Nanobody substitutions against a SiaC family protein

The target is a SiaC family regulatory phosphoprotein domain-containing protein from Cytophagales: MISAINYSINPAIVSLLADQFIEPTLNTPYVKYEKRSNYLVIKGTSTRDNMDHFYDRVMGEFKRNIKSKNTGVLHLNFKTFNTSTAKVLFDLFRYLRDAQYAGQRVAIQWDVYDSEPEMVDTARDFAELFDLKIKIK

The starting nanobody, numbered sequentially along its chain: EVQLVESGGGLVQPGGSLRLSCAASGYTELIARMGWYRQAPGKGREFVAAITFRGRTNYADSVKGRFTISRDNSKNTVYLQMNSLRAEDTAVYYCAARSLASSTLGYWGQGTQVTVSS

Backbone model:
Amino acid sequence: MISAINYSINPAIVSLLADQFIEPTLNTPYVKYEKRSNYLVIKGTSTRDNMDHFYDRVMGEFKRNIKSKNTGVLHLNFKTFNTSTAKVLFDLFRYLRDAQYAGQRVAIQWDVYDSEPEMVDTARDFAELFDLKIKIK
Amino acid sequence: EVQLVESGGGLVQPGGSLRLSCAASGYTELIARMGWYRQAPGKGREFVAAITFRGRTNYADSVKGRFTISRDNSKNTVYLQMNSLRAEDTAVYYCAARSLASSTLGYWGQGTQVTVSS
Repeated sequence: MISAINYSINPAIVSLLADQFIEPTLNTPYVKYEKRSNYLVIKGTSTRDNMDHFYDRVMGEFKRNIKSKNTGVLHLNFKTFNTSTAKVLFDLFRYLRDAQYAGQRVAIQWDVYDSEPEMVDTARDFAELFDLKIKIK
Repeated sequence: EVQLVESGGGLVQPGGSLRLSCAASGYTELIARMGWYRQAPGKGREFVAAITFRGRTNYADSVKGRFTISRDNSKNTVYLQMNSLRAEDTAVYYCAARSLASSTLGYWGQGTQVTVSS
């Protein structure tokens, strides 16, 4: 209720809070970002045009807080995603690889929907491409 | 955006060999794995072999020890060396590539016929 009200009335007010979350739609995912723990959750369908615009603020905060806090936790649960989301993931995982090389703590979990078993291979391919350890469940 | 062009199919006697090639073109930097599937008449498409960008291979049990997949990343080409061919290897062989540009994006070649017959 409170987050939905803040979200629908003024997105800028929501972005000023310590935490962010975004309700899912048909083609955009649920997003939860806990700033104190630098914990980012993305769940659902990520297929709107220009998903880079959708993710820009939360990804920027997540990345900045990895640098300042030396830690980041990423929890992914995509049902499906498009090319603009893939570009966001490429940039994010490149950033996470570089952060890990710099000695920062990065934990990645990728949950797979039962209806989308091929996402296991997708998660493994990202892990291999970026030399990252990804917990796949 | 990615095109796969297959070659090397044909007619061969049991115990013979063939080498299939699949060249990828277009936006190939996002291709994480490439592989081969086959489909015999009236049957579903079945996995044969795959190779990842870093060269890790995986094979169907029915072809282990007889088929070898390899990849030349500089040419974006995969090869399937098929030795000790049997009648049950007769099928249309499809090259496949998996792109990380989306969660569902894969590409298929047109298929090349391999016939093993005396």

All structures and binding effects here are predicted from modelled interfaces, not measured.

1. Which better describes the A32F+S102E+S103D mutant: a stronger binder than the starting design, or a weaker one? A weaker one, by prediction. Originally, CDR1's A32 rests against target D125, CDR3's S102 against target N82, and S103 hydrogen-bonds to target T80 and F81. The mutant cannot be placed reliably, so its contacts offer no explanation. The starting design remains the incumbent, the best so far.

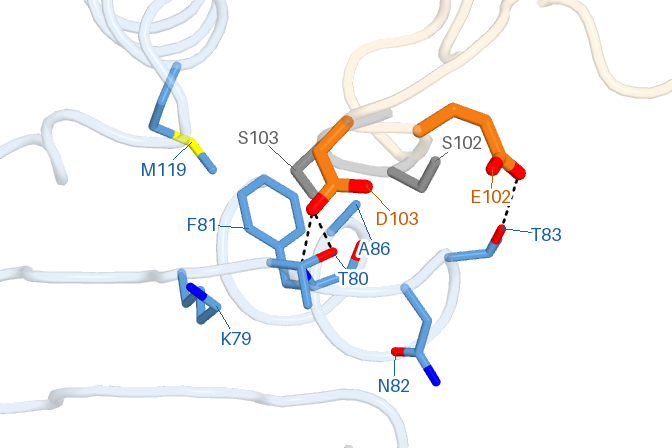
S102E and S103D near target T80, F81 and N82, with old side chains gray, new ones orange and target residues blue. Only one of the repeated predictions is pictured each time, with dashes for its possible hydrogen bonds; only those that persist from model to model count as bonds in the text.

2. Is this binder improved by R56K+A101S? It appears so in the model. In CDR2, lysine gives up R56's salt bridge to target E128, while CDR3's S101 keeps alanine's backbone hydrogen bonds to target T83. Elsewhere, binder F53 reaches target L129 and binder R98 gains a salt bridge to target D125. These indirect gains may explain the result, but neither substitution can be credited alone. Both are carried forward.

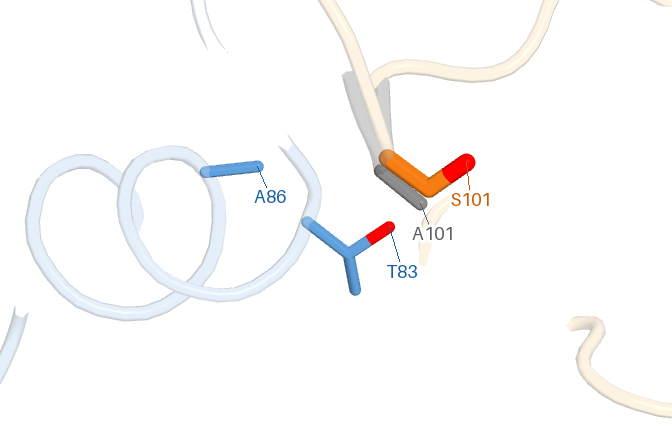
A101S beside target T83 and A86.

3. Does the S103D mutant lose affinity for the target? No, it is predicted to gain affinity. Aspartate gives up serine's contacts with target T80, M119 and T122, but keeps the backbone pairing with F81 and now lies against N82. Binder S101 rearranges its hydrogen bonds to engage the backbones of target F81 and T83, suggesting that CDR3 settles into a better fit. S103D, which fared poorly as part of the first mutant, joins the incumbent.

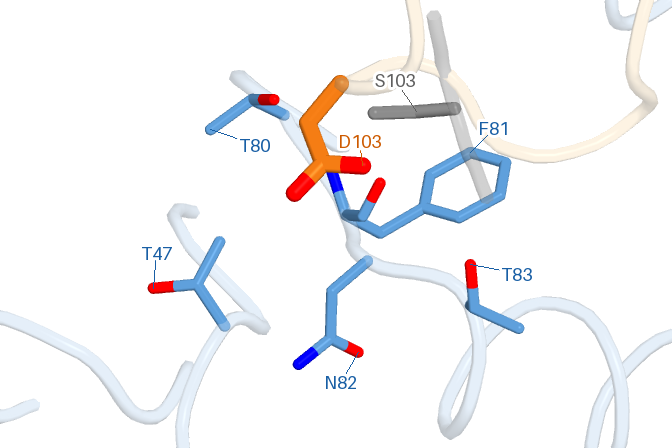
S103D near target T80, F81 and N82, with the old binder laid onto the new pose.

4. Should I prioritize Y27H when choosing which binders to make? There is no particular reason; predicted binding is about the same. CDR1's tyrosine lies against target K87, which the smaller histidine only grazes, and binder L30 loses target F90. These contacts seem to contribute little here. Y27 stays.

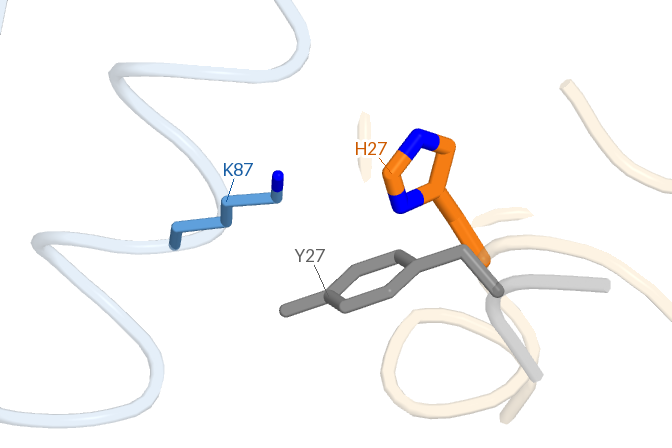
Y27H beside target K87.

5. Is the E29W mutant a stronger binder than the incumbent, or a weaker one? A much stronger one, by prediction. CDR1's glutamate hardly reaches target F90, whereas tryptophan spreads across T83, A86, K87 and F90. Its broad ring probably suits this helical patch by covering alanine, phenylalanine and the nonpolar stem of lysine. Binder Y27 and L30 give up their contacts with those last residues, and binder R98 gains a salt bridge to target E118. W29 is kept.

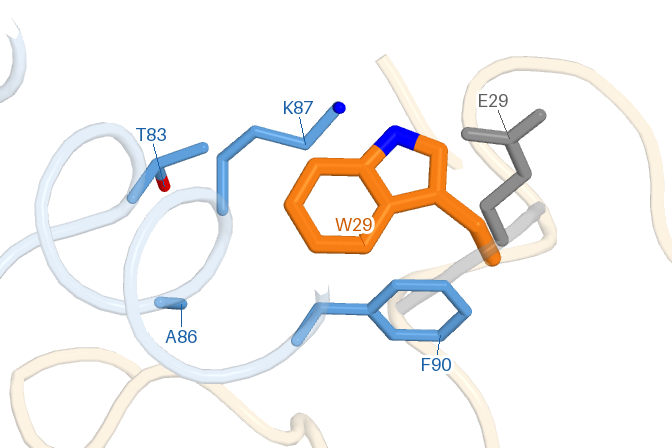
E29W with target T83, A86, K87 and F90.

6. Does A32P improve this binder? It appears not; predicted binding worsens sharply. Proline touches target D125 just as alanine does, but binder R33 loses its salt bridge to target D121 and its close fit against D125, and binder R98 loses target E118. Proline restricts the backbone and may suit this version of CDR1 poorly. The incumbent stands.

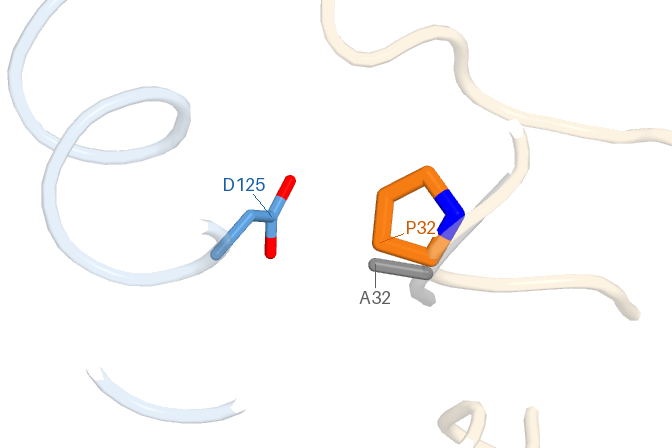
A32P beside target D125.

7. Does the W29E+F53Y+N58E mutant lose affinity? Yes, the predicted loss is large. Restoring glutamate at 29 removes the ring covering target T83, A86, K87 and F90. In CDR2, Y53 meets target L129 as phenylalanine does, and position 58 makes no lasting contact either way. Given the earlier gain from E29W alone, losing tryptophan is the likeliest cause. Nothing is carried forward.

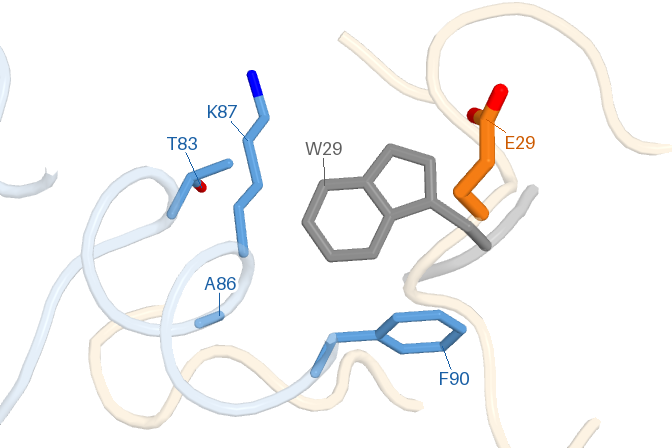
W29E with target T83, A86, K87 and F90.

8. Should I move S102R up the list of binders to make? Not especially; modelled binding is essentially unchanged. By now, binder S102 hydrogen-bonds to target T80 and F81 and lies against M119, as S103 once did. Arginine loses the T80 bond but preserves the backbone pairing with F81 and adds a hydrogen bond to target T122. The exchange seems to balance out, and serine stays.

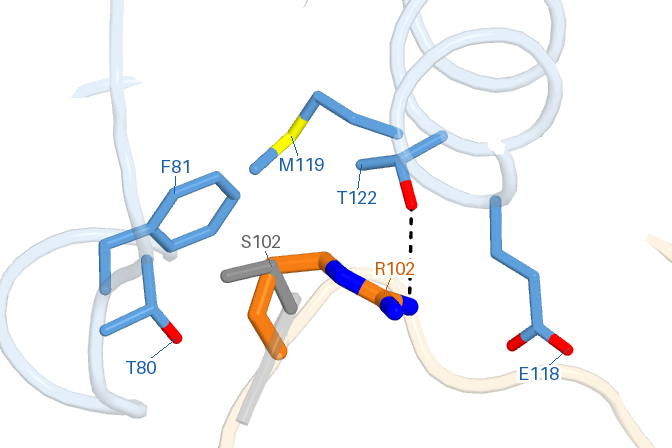
S102R among target T80, F81, M119 and T122.

9. Is R33Q+R54F+R98K stronger or weaker than the incumbent? Far weaker, the model predicts. Binder R33 forms salt bridges with target D121 and D125, R98 with E118 and D125, and R54 hydrogen-bonds to the backbone of target E128 and L129. The mutant has no dependable bound structure. Removing positive charge opposite an acidic helix is a plausible cause, though the substitutions cannot be separated. All are dropped.

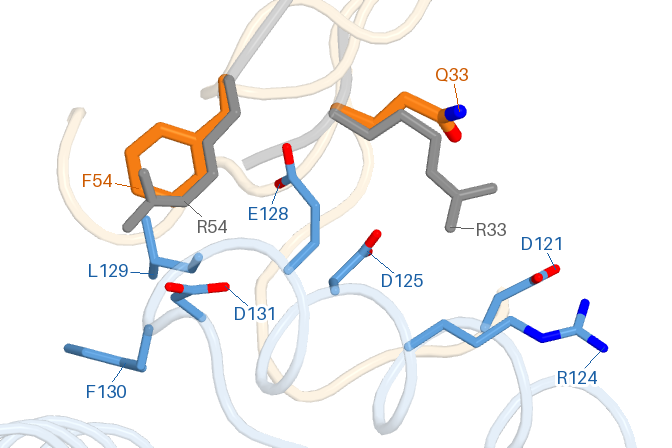
R33Q and R54F near target D121, D125 and E128, with the mutant laid onto the earlier design's pose.

10. Is the binder improved by R33N+R98P? It appears not; computed binding falls steeply. Neither replacement can reproduce the arginines' salt bridges to target E118, D121 and D125, and proline may also distort CDR3. Again the model cannot settle on a placement. Keeping binder R54 is evidently not enough, and the incumbent is unchanged.

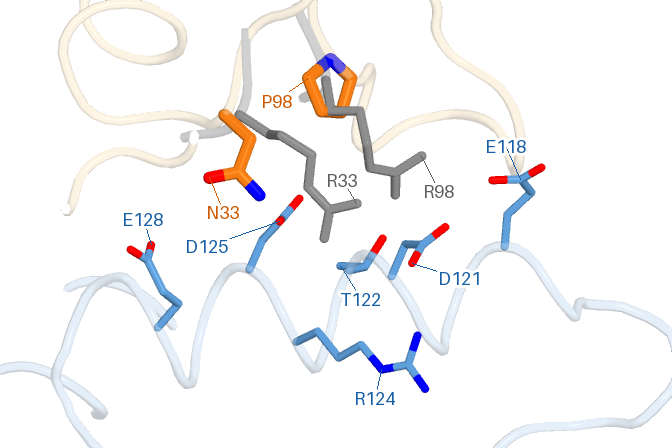
R33N and R98P near target E118, D121 and D125, with the mutant laid onto the earlier design's pose.

11. Does L30I+A32P+L105P cost affinity? No, affinity is predicted to rise. Binder L30 touches target T83, whereas isoleucine reaches the hydrophobic F90 and L129. P32 still meets target D125, and CDR3's position 105 stays clear of the target. Binder R54 gains a salt bridge to target E128. Binder R33 loses the same contacts as with A32P alone, so that loss need not be decisive. The accompanying substitutions apparently offset or accommodate P32, and all three enter the incumbent.

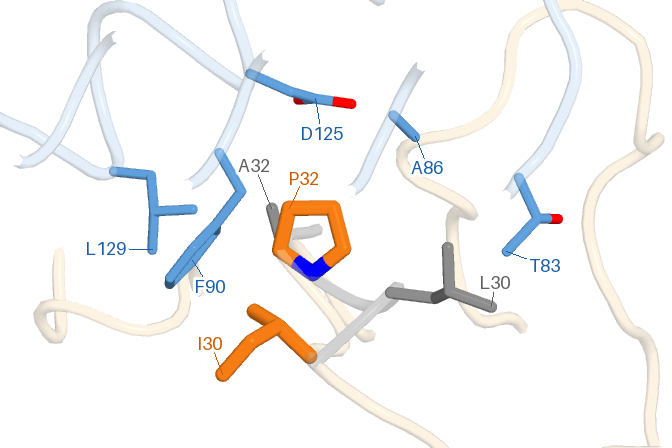
L30I and A32P with target T83, F90, D125 and L129.

12. Should I prioritize F53L+S101E? No, deprioritize it; predicted binding drops heavily. Leucine still touches target L129, but binder I30 loses that residue and binder R54 loses its salt bridge to target D131. Glutamate at 101 keeps a hydrogen bond to target T83 and touches N82, but lacks serine's bond to the T83 backbone. Either the missing ring or the longer, charged side chain could be responsible. Neither is adopted.

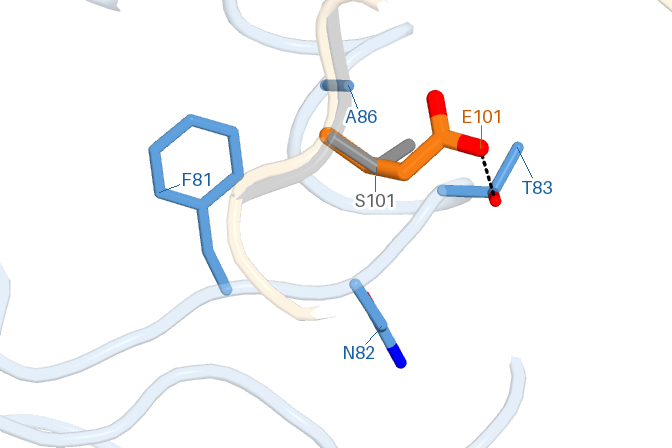
S101E beside target F81, N82 and T83.

13. Does S102P make a stronger binder or a weaker one? A weaker one in the model. Proline lies against target T80, F81 and M119 but makes none of serine's hydrogen bonds. It has no backbone NH to donate, and the pairing with F81 disappears. Since arginine preserves that pairing and is tolerated, the backbone bond probably matters more than the hydroxyl. S102 remains.

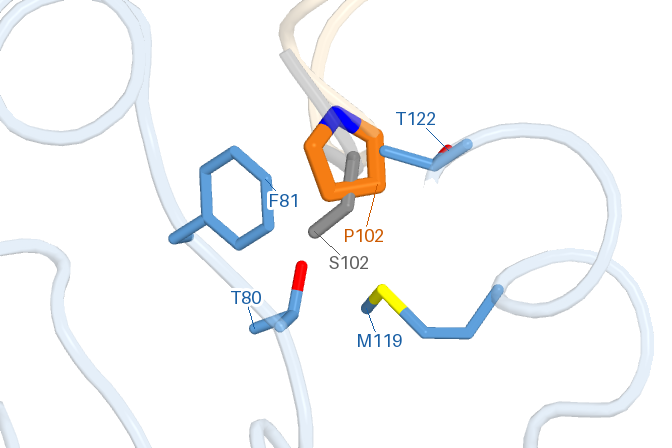
S102P among target T80, F81 and M119.

14. Does S102N+D103E improve the binder? It appears not; predicted binding worsens. Both positions keep their backbone pairing with target F81, and N102 still bonds to T80. However, serine's additional bond to the F81 backbone is gone, E103 no longer nestles against F81, and binder S101 loses a hydrogen bond to target T83. Backbone pairing alone seems insufficient, and the incumbent holds.

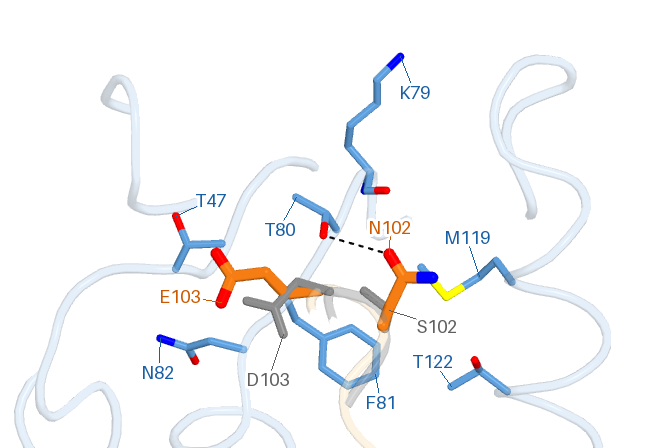
S102N and D103E near target T80, F81, N82 and M119.

15. Does the W29F+T52Y+D103V mutant lose affinity? Yes, a great deal, by prediction. F29 covers target A86, K87 and F90 as tryptophan does, though with a smaller ring. In CDR2, tyrosine touches target E128 without threonine's hydrogen bond. V103 retains the backbone pairing with target F81 but fits less closely against it. These modest changes do not clearly explain so large a drop. None is kept.

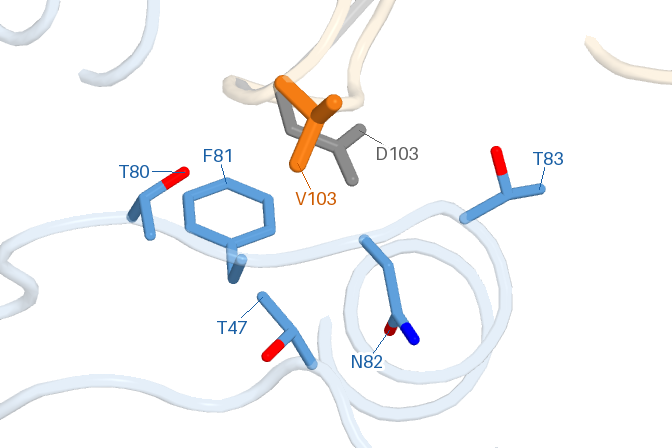
D103V near target F81, N82 and T83.

16. Should I put T52R+K56N+R98H forward for making? No; predicted binding falls substantially. R52 replaces threonine's hydrogen bond to target E128 with salt bridges to D125 and E128, and N56 hydrogen-bonds to E128, which lysine only touches. However, H98 loses arginine's hold on target D121 and D125, and binder R54 loses D131. The new bonds apparently cannot repay these losses, and the mutant is set aside.

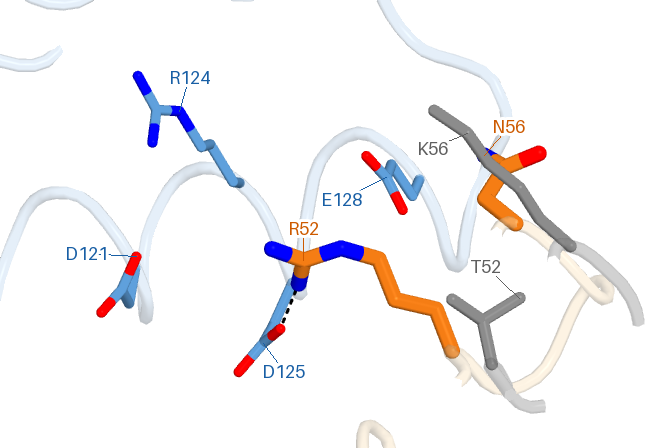
T52R and K56N near target D125 and E128.

The best design overall is the trial 11 mutant, carrying E29W+L30I+A32P+R56K+A101S+S103D+L105P. It has a confidently modelled interface and is predicted to bind far better than the starting nanobody.

Its sequence is: EVQLVESGGGLVQPGGSLRLSCAASGYTWIIPRMGWYRQAPGKGREFVAAITFRGKTNYADSVKGRFTISRDNSKNTVYLQMNSLRAEDTAVYYCAARSLSSDTPGYWGQGTQVTVSS

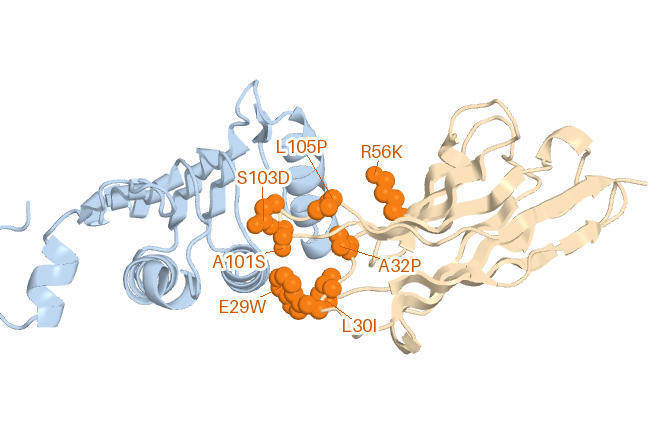
The whole final complex, with the target pale blue, the binder pale orange and side chains that differ from the start as orange spheres.

What does this target want from a binder? The predictions favor hydrophobic cover for its helices, above all tryptophan at binder position 29 over target A86, K87 and F90. Binder I30 meets target F90 and L129, F53 meets L129, and L100 meets F126.

They also favor arginines facing the acidic residues: binder R98 at target D121 and D125, and R54 at E128 and D131, with the small, polar T52 bonding to E128. Every mutant replacing R98 fares much worse, although each carries other substitutions too. Along the target's T80 to T83 stretch, the preference is for short, polar S101, S102 and D103 in CDR3, with the backbone free to pair with target F81.

The predictions argue against glutamate at binder position 29, proline at 102, and stripping away the arginines. Proline at 32 is favored only in the company of I30 and P105.